The target was bacterial large ribosomal subunit protein uL24: MRIKKGDTVLVIAGKNKGTKGDVLVAFPKDGKVLVSGVNVVTKHVKKTAEAAGQKIQKELPIDVSNVMLLDGEGKVSRVKYSENEKGKKVRVFTTTQKEVVENFKKA

The starting binder was a nanobody, numbered sequentially along its chain: EVQLQASGGGFVQPGGSLRLSCAASGATDDIYSMGWFRQAPGKEREFVSAITSGGIEHHYYADSVKGRFTISRDNSKNTVYLQMNSLRAEDTATYYCAWGYYPYGIGDYEYWGQGTQVTVSS

Predicted complex (target, then binder):
Amino acid sequence: MRIKKGDTVLVIAGKNKGTKGDVLVAFPKDGKVLVSGVNVVTKHVKKTAEAAGQKIQKELPIDVSNVMLLDGEGKVSRVKYSENEKGKKVRVFTTTQKEVVENFKKA
Amino acid sequence: EVQLQASGGGFVQPGGSLRLSCAASGATDDIYSMGWFRQAPGKEREFVSAITSGGIEHHYYADSVKGRFTISRDNSKNTVYLQMNSLRAEDTATYYCAWGYYPYGIGDYEYWGQGTQVTVSS
């Protein structure tokens, strides 16, 4: 699955068509992604010792076929695999021919 | 390391407004979500609002504050704001800013500020 956490995407089909967001989680085995601001529901979170029980807004997964990547210029793009100068396999936008850069990083 | 300073709390009458600020020092582009939590005396800490700073900015709100509070950020100063309008007595709490990875719950946030007191009373 070529869509990964941290990618910026546009929803191209379904009830959320036209919404842009960041991929929060990818589920490669299921072909699904969580996208910020997309398919949002209210979920009741159970109280813990550290945190109150409360209703929060949370995204539900959508089919990865419903999204396309946005490139660094904000345009819809497909990606292809290529090799960078260090020999590492990377994703490259077909629109800009530039490497897909991580929008955020886990610590 | 990230250090957070929350400010802007105070004493206000019901229906009033306050703007909280959370200034970060040492912030890096590896932090995705910036949020506000609150804790009243004798209660557990609860989520209030979050803003994400990836390729697309998104805003998250607890149901209890939606429509009254607005989260925003200043890209040039690593500062997040919470505009609190139409304040109610139930909003009285210590408000904490936090920086982390996902905009959902307390466990998604790694860095925490000291908090700023908001008191809403006649």

All structures and effects on binding described here were inferred by computation, not observed.

The first mutant carried Ile56→Leu/His58→Glu. Binder Ile56 had rested against target Thr8, Lys20 and Gly21, its backbone hydrogen-bonded to Asp22, while His58 had bonded to target Ser36 and touched Gly37. The result was a large predicted loss. No reliable binding pose emerged, so neither edit could be singled out.

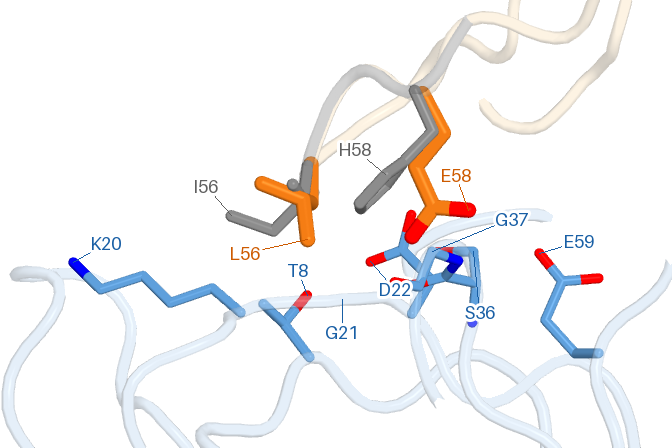
Ile56→Leu/His58→Glu is overlaid on the earlier pose, with old side chains gray, new ones orange, and target residues, including Lys20, Asp22 and Ser36, blue. Here and below, any dashes link polar atoms that lie close in one sampled model; the text counts only contacts that most of the models share.

The starting design remained the reference, the best so far, for Tyr101→Phe/Ile106→Thr. Tyr101 had touched target Ala107, and Ile106 had grazed target Glu50 and Ala51. The pair was computed to be unfavorable. The mutant's placement was uncertain, leaving the cause open.

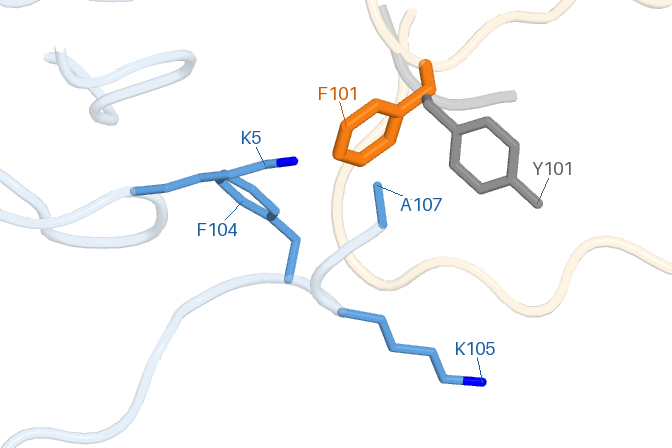
Tyr101→Phe is shown with target Lys5, Phe104 and Ala107.

His58→Arg/Ile106→Glu replaced the histidine bonded to target Ser36 and the isoleucine beside target Glu50. A large loss was predicted. There was no dependable pose, but a long cation may have suited Ser36 poorly, or Glu50 may have repelled the new carboxylate.

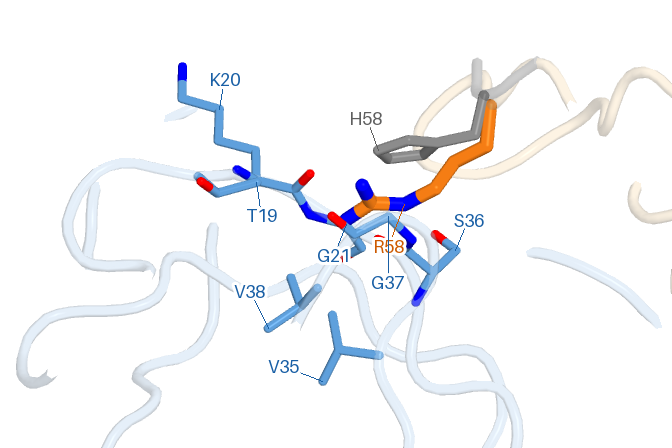
His58→Arg is overlaid on the earlier pose near target Ser36 and Gly37.

In Tyr32→Arg/Tyr104→Glu, the first tyrosine had lacked a steady partner, whereas the second had lain against target Lys58 and hydrogen-bonded to Glu59. This mutant was computed to be strongly unfavorable. Its contacts were unresolved, though repulsion from Glu59 was plausible.

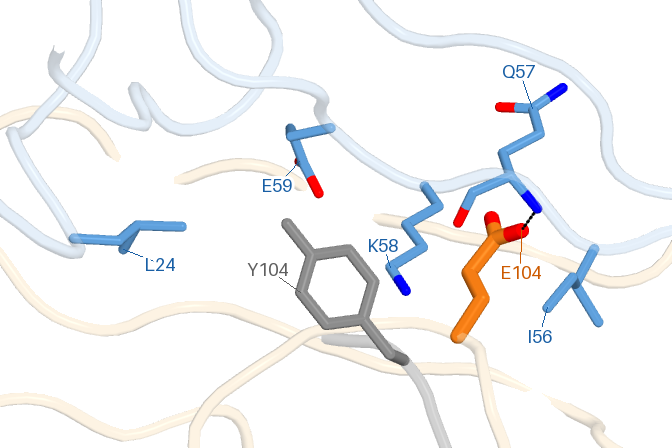
Tyr104→Glu appears beside target Lys58 and Glu59.

Tyr32→Asn/Tyr104→Phe altered the same tyrosines, one unengaged and one bonded to target Glu59, and gave a predicted loss. Asn32 reached target Phe104, while the binder's new phenylalanine lay against target Lys58 and Glu59 without the hydrogen bond. A wholly nonpolar ring may have suited these charged neighbors less well.

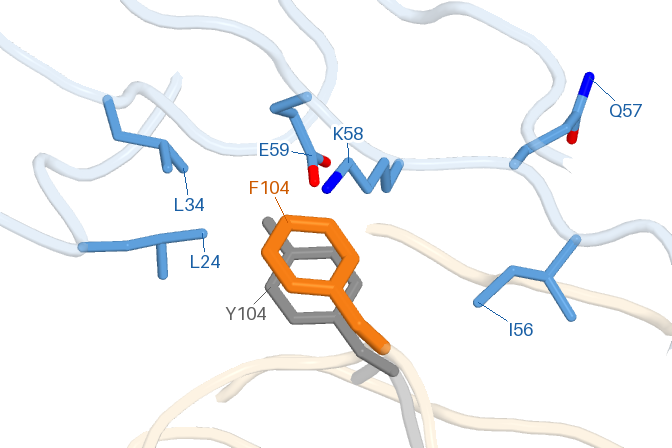
Tyr104→Phe is drawn with target Leu24, Lys58 and Glu59.

Gly54→His/Tyr102→Ile changed a glycine that had brushed target Asp22 and a tyrosine that had hydrogen-bonded to target Lys5 and covered Leu24. The combination was computed to be unfavorable. Without a trustworthy pose, crowding at binder position 54 and removal of the ring both remained possible causes.

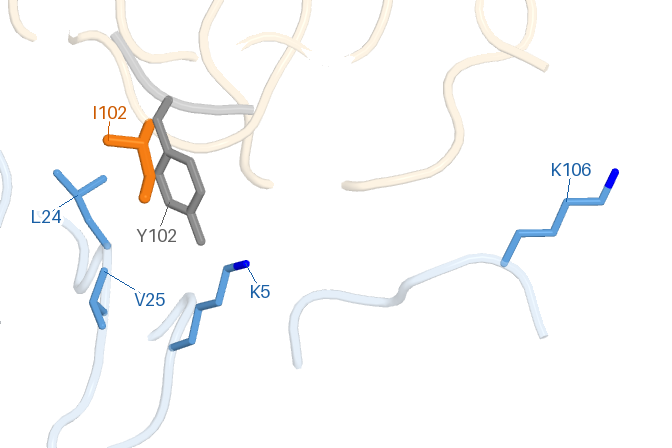
Tyr102→Ile is shown among target Lys5, Leu24 and Val25.

His58→Glu/Tyr102→Gln replaced the partners of target Ser36 and Gly37 and of Lys5 and Leu24. The predicted loss was large, and the starting design stayed the reference. The mutant could not be placed reliably, perhaps because two contact patches were disturbed together.

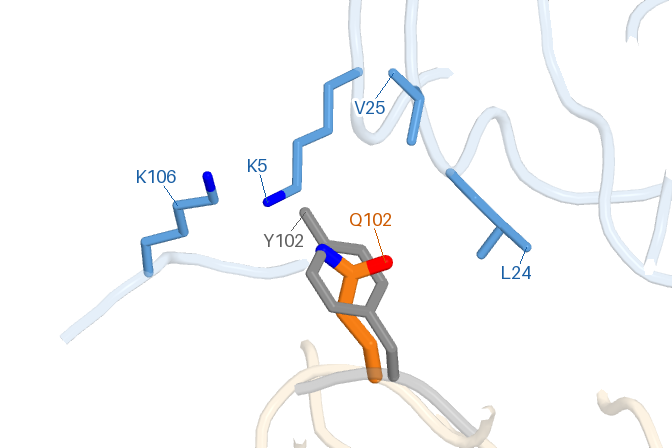
Tyr102→Gln is overlaid on the earlier pose beside target Lys5 and Leu24.

Tyr32→Pro/Gly55→Arg exchanged the unengaged tyrosine and a glycine whose backbone had bonded to target Asp22. Computed to be favorable, this mutant became the reference. Pro32 settled against target Leu24 and Phe104. Arg55 kept the backbone bond, touched target Thr8 and Gly72, and hydrogen-bonded to the backbone of Asp71. Binder Arg45 and Tyr104 also gained bonds to the target backbone, at Glu50 and Glu59 respectively. Both edits added contacts, so either could have contributed.

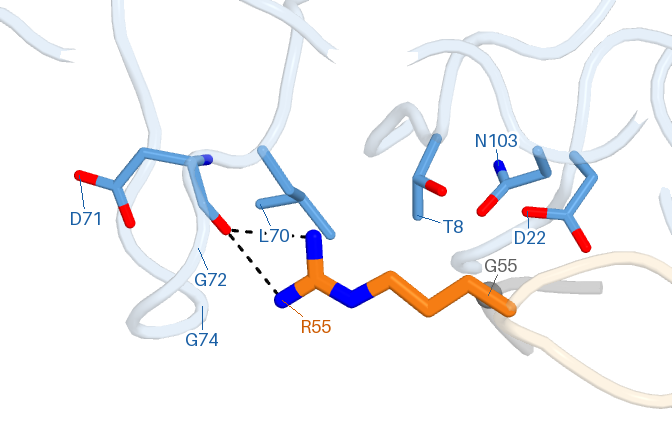
Gly55→Arg appears with target Thr8, Asp22, Asp71 and Gly72.

Before Asp29→Asn/Tyr104→His, the aspartate had touched target Lys106, and the tyrosine had lain along target Ile56, Lys58 and Glu59, hydrogen-bonding to the glutamate. Predicted binding was essentially unchanged, and the reference was kept. Asn29 had no steady partner and His104 retained only Lys58, but binder Asp63 formed a salt bridge with target Lys55, and Pro103 met target Leu24. These contacts may have compensated, or a polar ring may have mattered more than the bonds themselves.

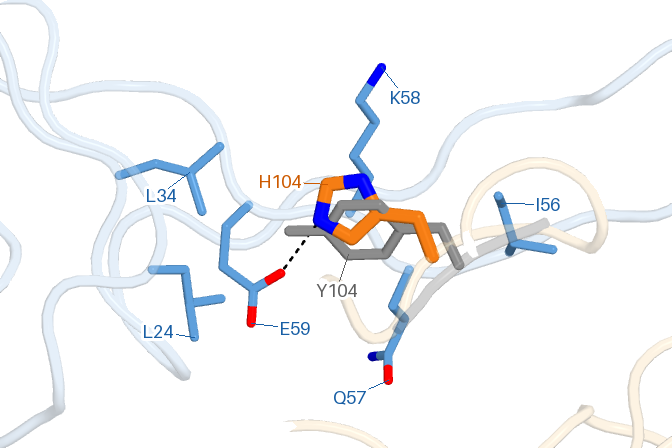
Tyr104→His is drawn beside target Ile56, Lys58 and Glu59.

Asp30→Ser/Tyr104→Phe removed an aspartate resting on target Lys105 and the hydroxyl of the tyrosine engaging target Glu59. A predicted loss followed. Ser30 made a backbone bond with target Phe104 and binder Tyr102 reached target Leu34, but the new phenylalanine only skimmed target Lys58, again suggesting that this ring needed polarity.

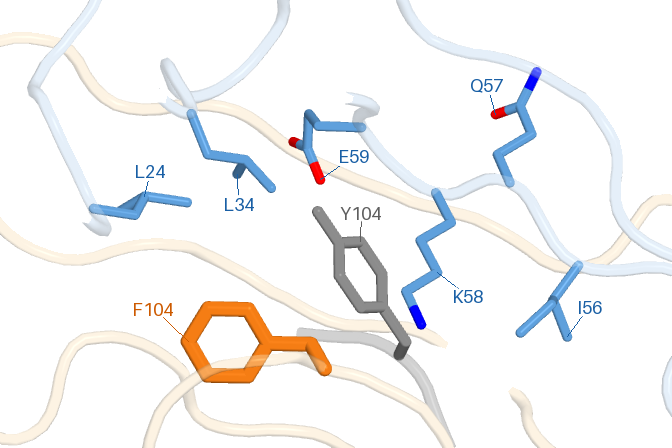
Tyr104→Phe is shown with target Leu34, Lys58 and Glu59.

His58→Thr/Glu110→Ala changed a histidine that by then simply leaned on target Ser36 and Gly37, and a glutamate with no lasting contact. It brought a predicted gain, and both edits were carried forward. Thr58 touched and hydrogen-bonded to Ser36, Ala110 stayed unengaged, and the backbone of binder Arg55 bonded to target Asn103. A small, neutral hydroxyl side chain probably suited Ser36, although its effect was not isolated.

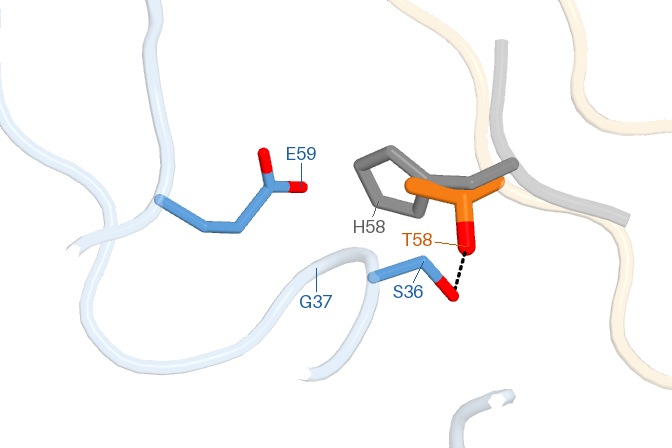
His58→Thr appears near target Ser36, Gly37 and Glu59.

The single edit Ile31→Leu concerned a residue with no steady target contact. It was computed to be favorable and joined the reference. Leucine found no partner either, while binder Asp30 gained contact with target Phe104 and binder Tyr104 ceased packing against target Glu59. The contacts did not clearly explain the result; the loop may have settled differently.

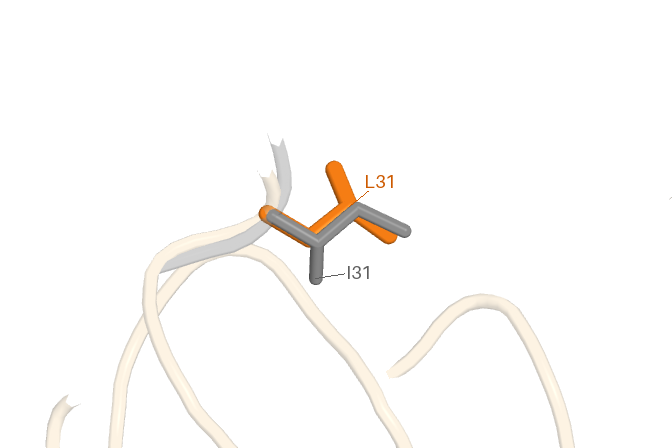
Ile31→Leu is shown with no target residue close enough to draw.

Asp29→Tyr/Tyr104→Leu replaced an aspartate then salt-bridged to target Lys106 and the tyrosine that had touched target Ile56 and Lys58 and bonded to Glu59. The outcome was a large predicted loss. Tyr29 merely grazed target Lys105, and Leu104 lay along target Ile56, Gln57 and Lys58. Binder Tyr102 shifted from target Val25 toward Leu34, Lys58 and Glu59, and Arg55 lost its bond to target Asn103. The new contacts apparently could not replace the salt bridge and polar ring.

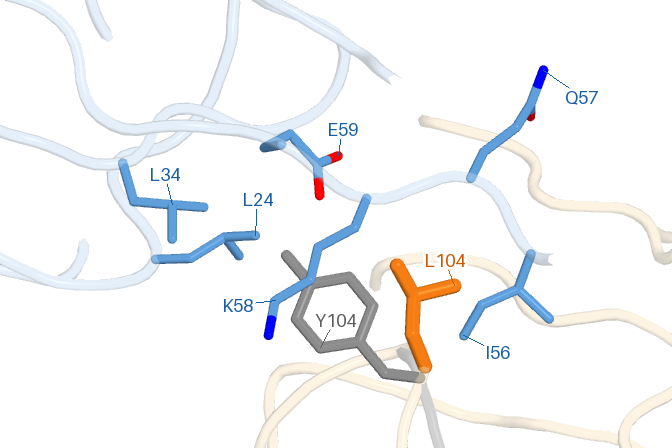
Tyr104→Leu is drawn with target Ile56, Gln57, Lys58 and Glu59.

Ile56→Tyr/Tyr104→Phe altered the isoleucine seated on target Thr8 and Lys20 through Asp22, along with the tyrosine bonded to target Glu59. It was computed to be strongly unfavorable. Tyr56 kept most contacts and added a backbone bond to target Ser36, but the phenylalanine held only target Lys58. Binder Asp30, Glu44 and Arg55 also lost contacts, suggesting that extra bulk had unsettled the wider interface.

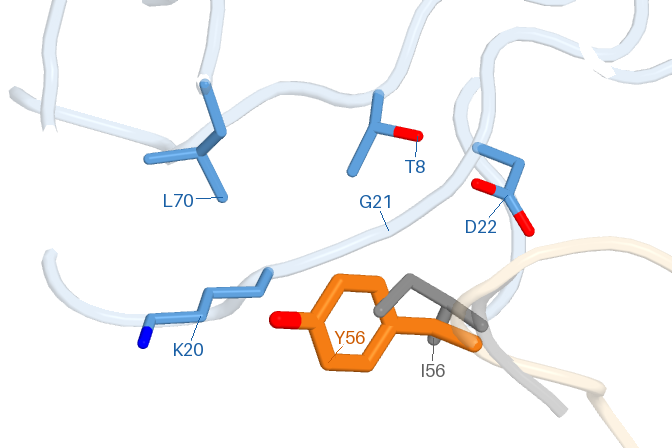
Ile56→Tyr appears among target Thr8, Lys20, Gly21 and Asp22.

Gly54→Arg/Ile56→Met changed the same isoleucine and a glycine lightly touching target Asp22, Asn103 and Phe104. A loss was predicted. Met56 preserved the isoleucine's contacts, Arg54 made only glancing ones, and binder Arg55 lost its bond to target Asn103. The loop may have depended on glycine's flexibility or isoleucine's branched shape.

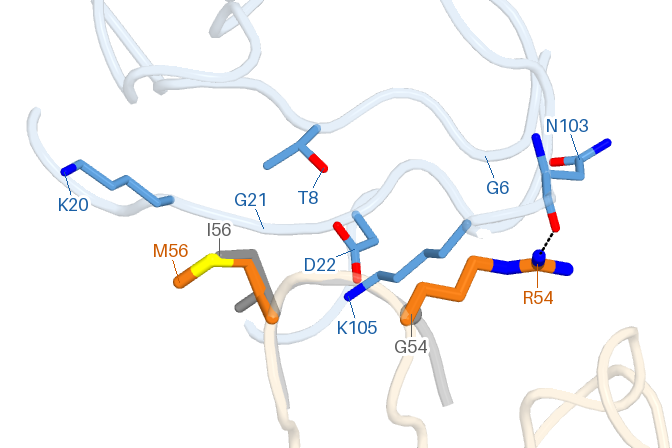
Gly54→Arg/Ile56→Met is shown with target Thr8, Lys20, Asp22 and Asn103.

Ser33→Ala/Tyr101→Glu replaced two residues without steady contacts in the reference. The pair was computed to be favorable and was retained. Ala33 remained unengaged, whereas Glu101 formed a salt bridge with target Lys5, and binder Tyr102 gained contact with target Leu34. Charge pairing was a plausible reason, though a contribution from alanine could not be excluded.

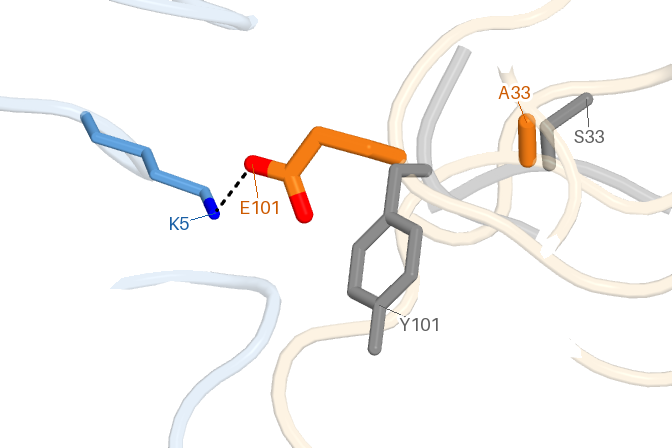
Ser33→Ala/Tyr101→Glu is drawn with target Lys5.

This mutant was the best overall, a large predicted gain over the start with a confidently modelled interface. It carried Ile31→Leu/Tyr32→Pro/Ser33→Ala/Gly55→Arg/His58→Thr/Tyr101→Glu/Glu110→Ala, giving the sequence: EVQLQASGGGFVQPGGSLRLSCAASGATDDLPAMGWFRQAPGKEREFVSAITSGRIETHYYADSVKGRFTISRDNSKNTVYLQMNSLRAEDTATYYCAWGEYPYGIGDYAYWGQGTQVTVSS

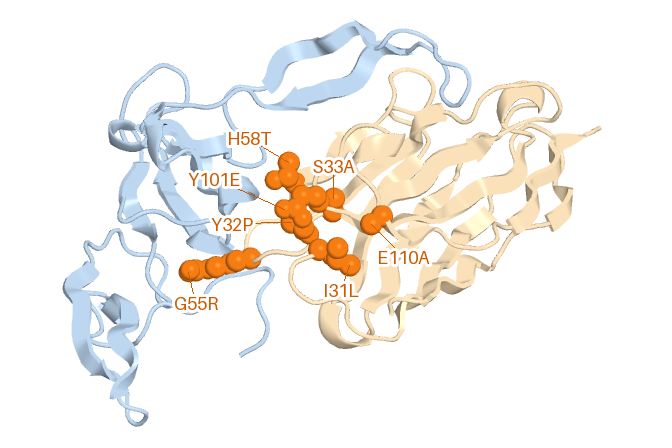
The final complex shows the target in pale blue, the binder in pale orange, and side chains differing from the start as orange spheres.

The predictions favored a binder that held target Asp22 through the backbones of Arg55 and Ile56, with the arginine reaching target Asp71 and a small, polar Thr58 meeting target Ser36. They also favored an acid at position 101 opposite target Lys5, Tyr102 over the target's hydrophobic Leu24, Val25 and Leu34, and a polar aromatic ring at 104 beside target Lys58 and Glu59. Compact Pro32 rested on target Phe104, and Leu31 helped without steady contact. The unedited framework residues Glu44, Arg45, Phe47 and Tyr60 supplied further bonds to target Lys47, Ala52, Gln54 and Glu59, respectively.

The predictions disfavored mutants with bulk at binder position 54, substitutes for Ile56 or Tyr102, charge at 58, or a nonpolar or acidic residue at 104. Apart from Leu31, these side-chain preferences were inferred from paired edits.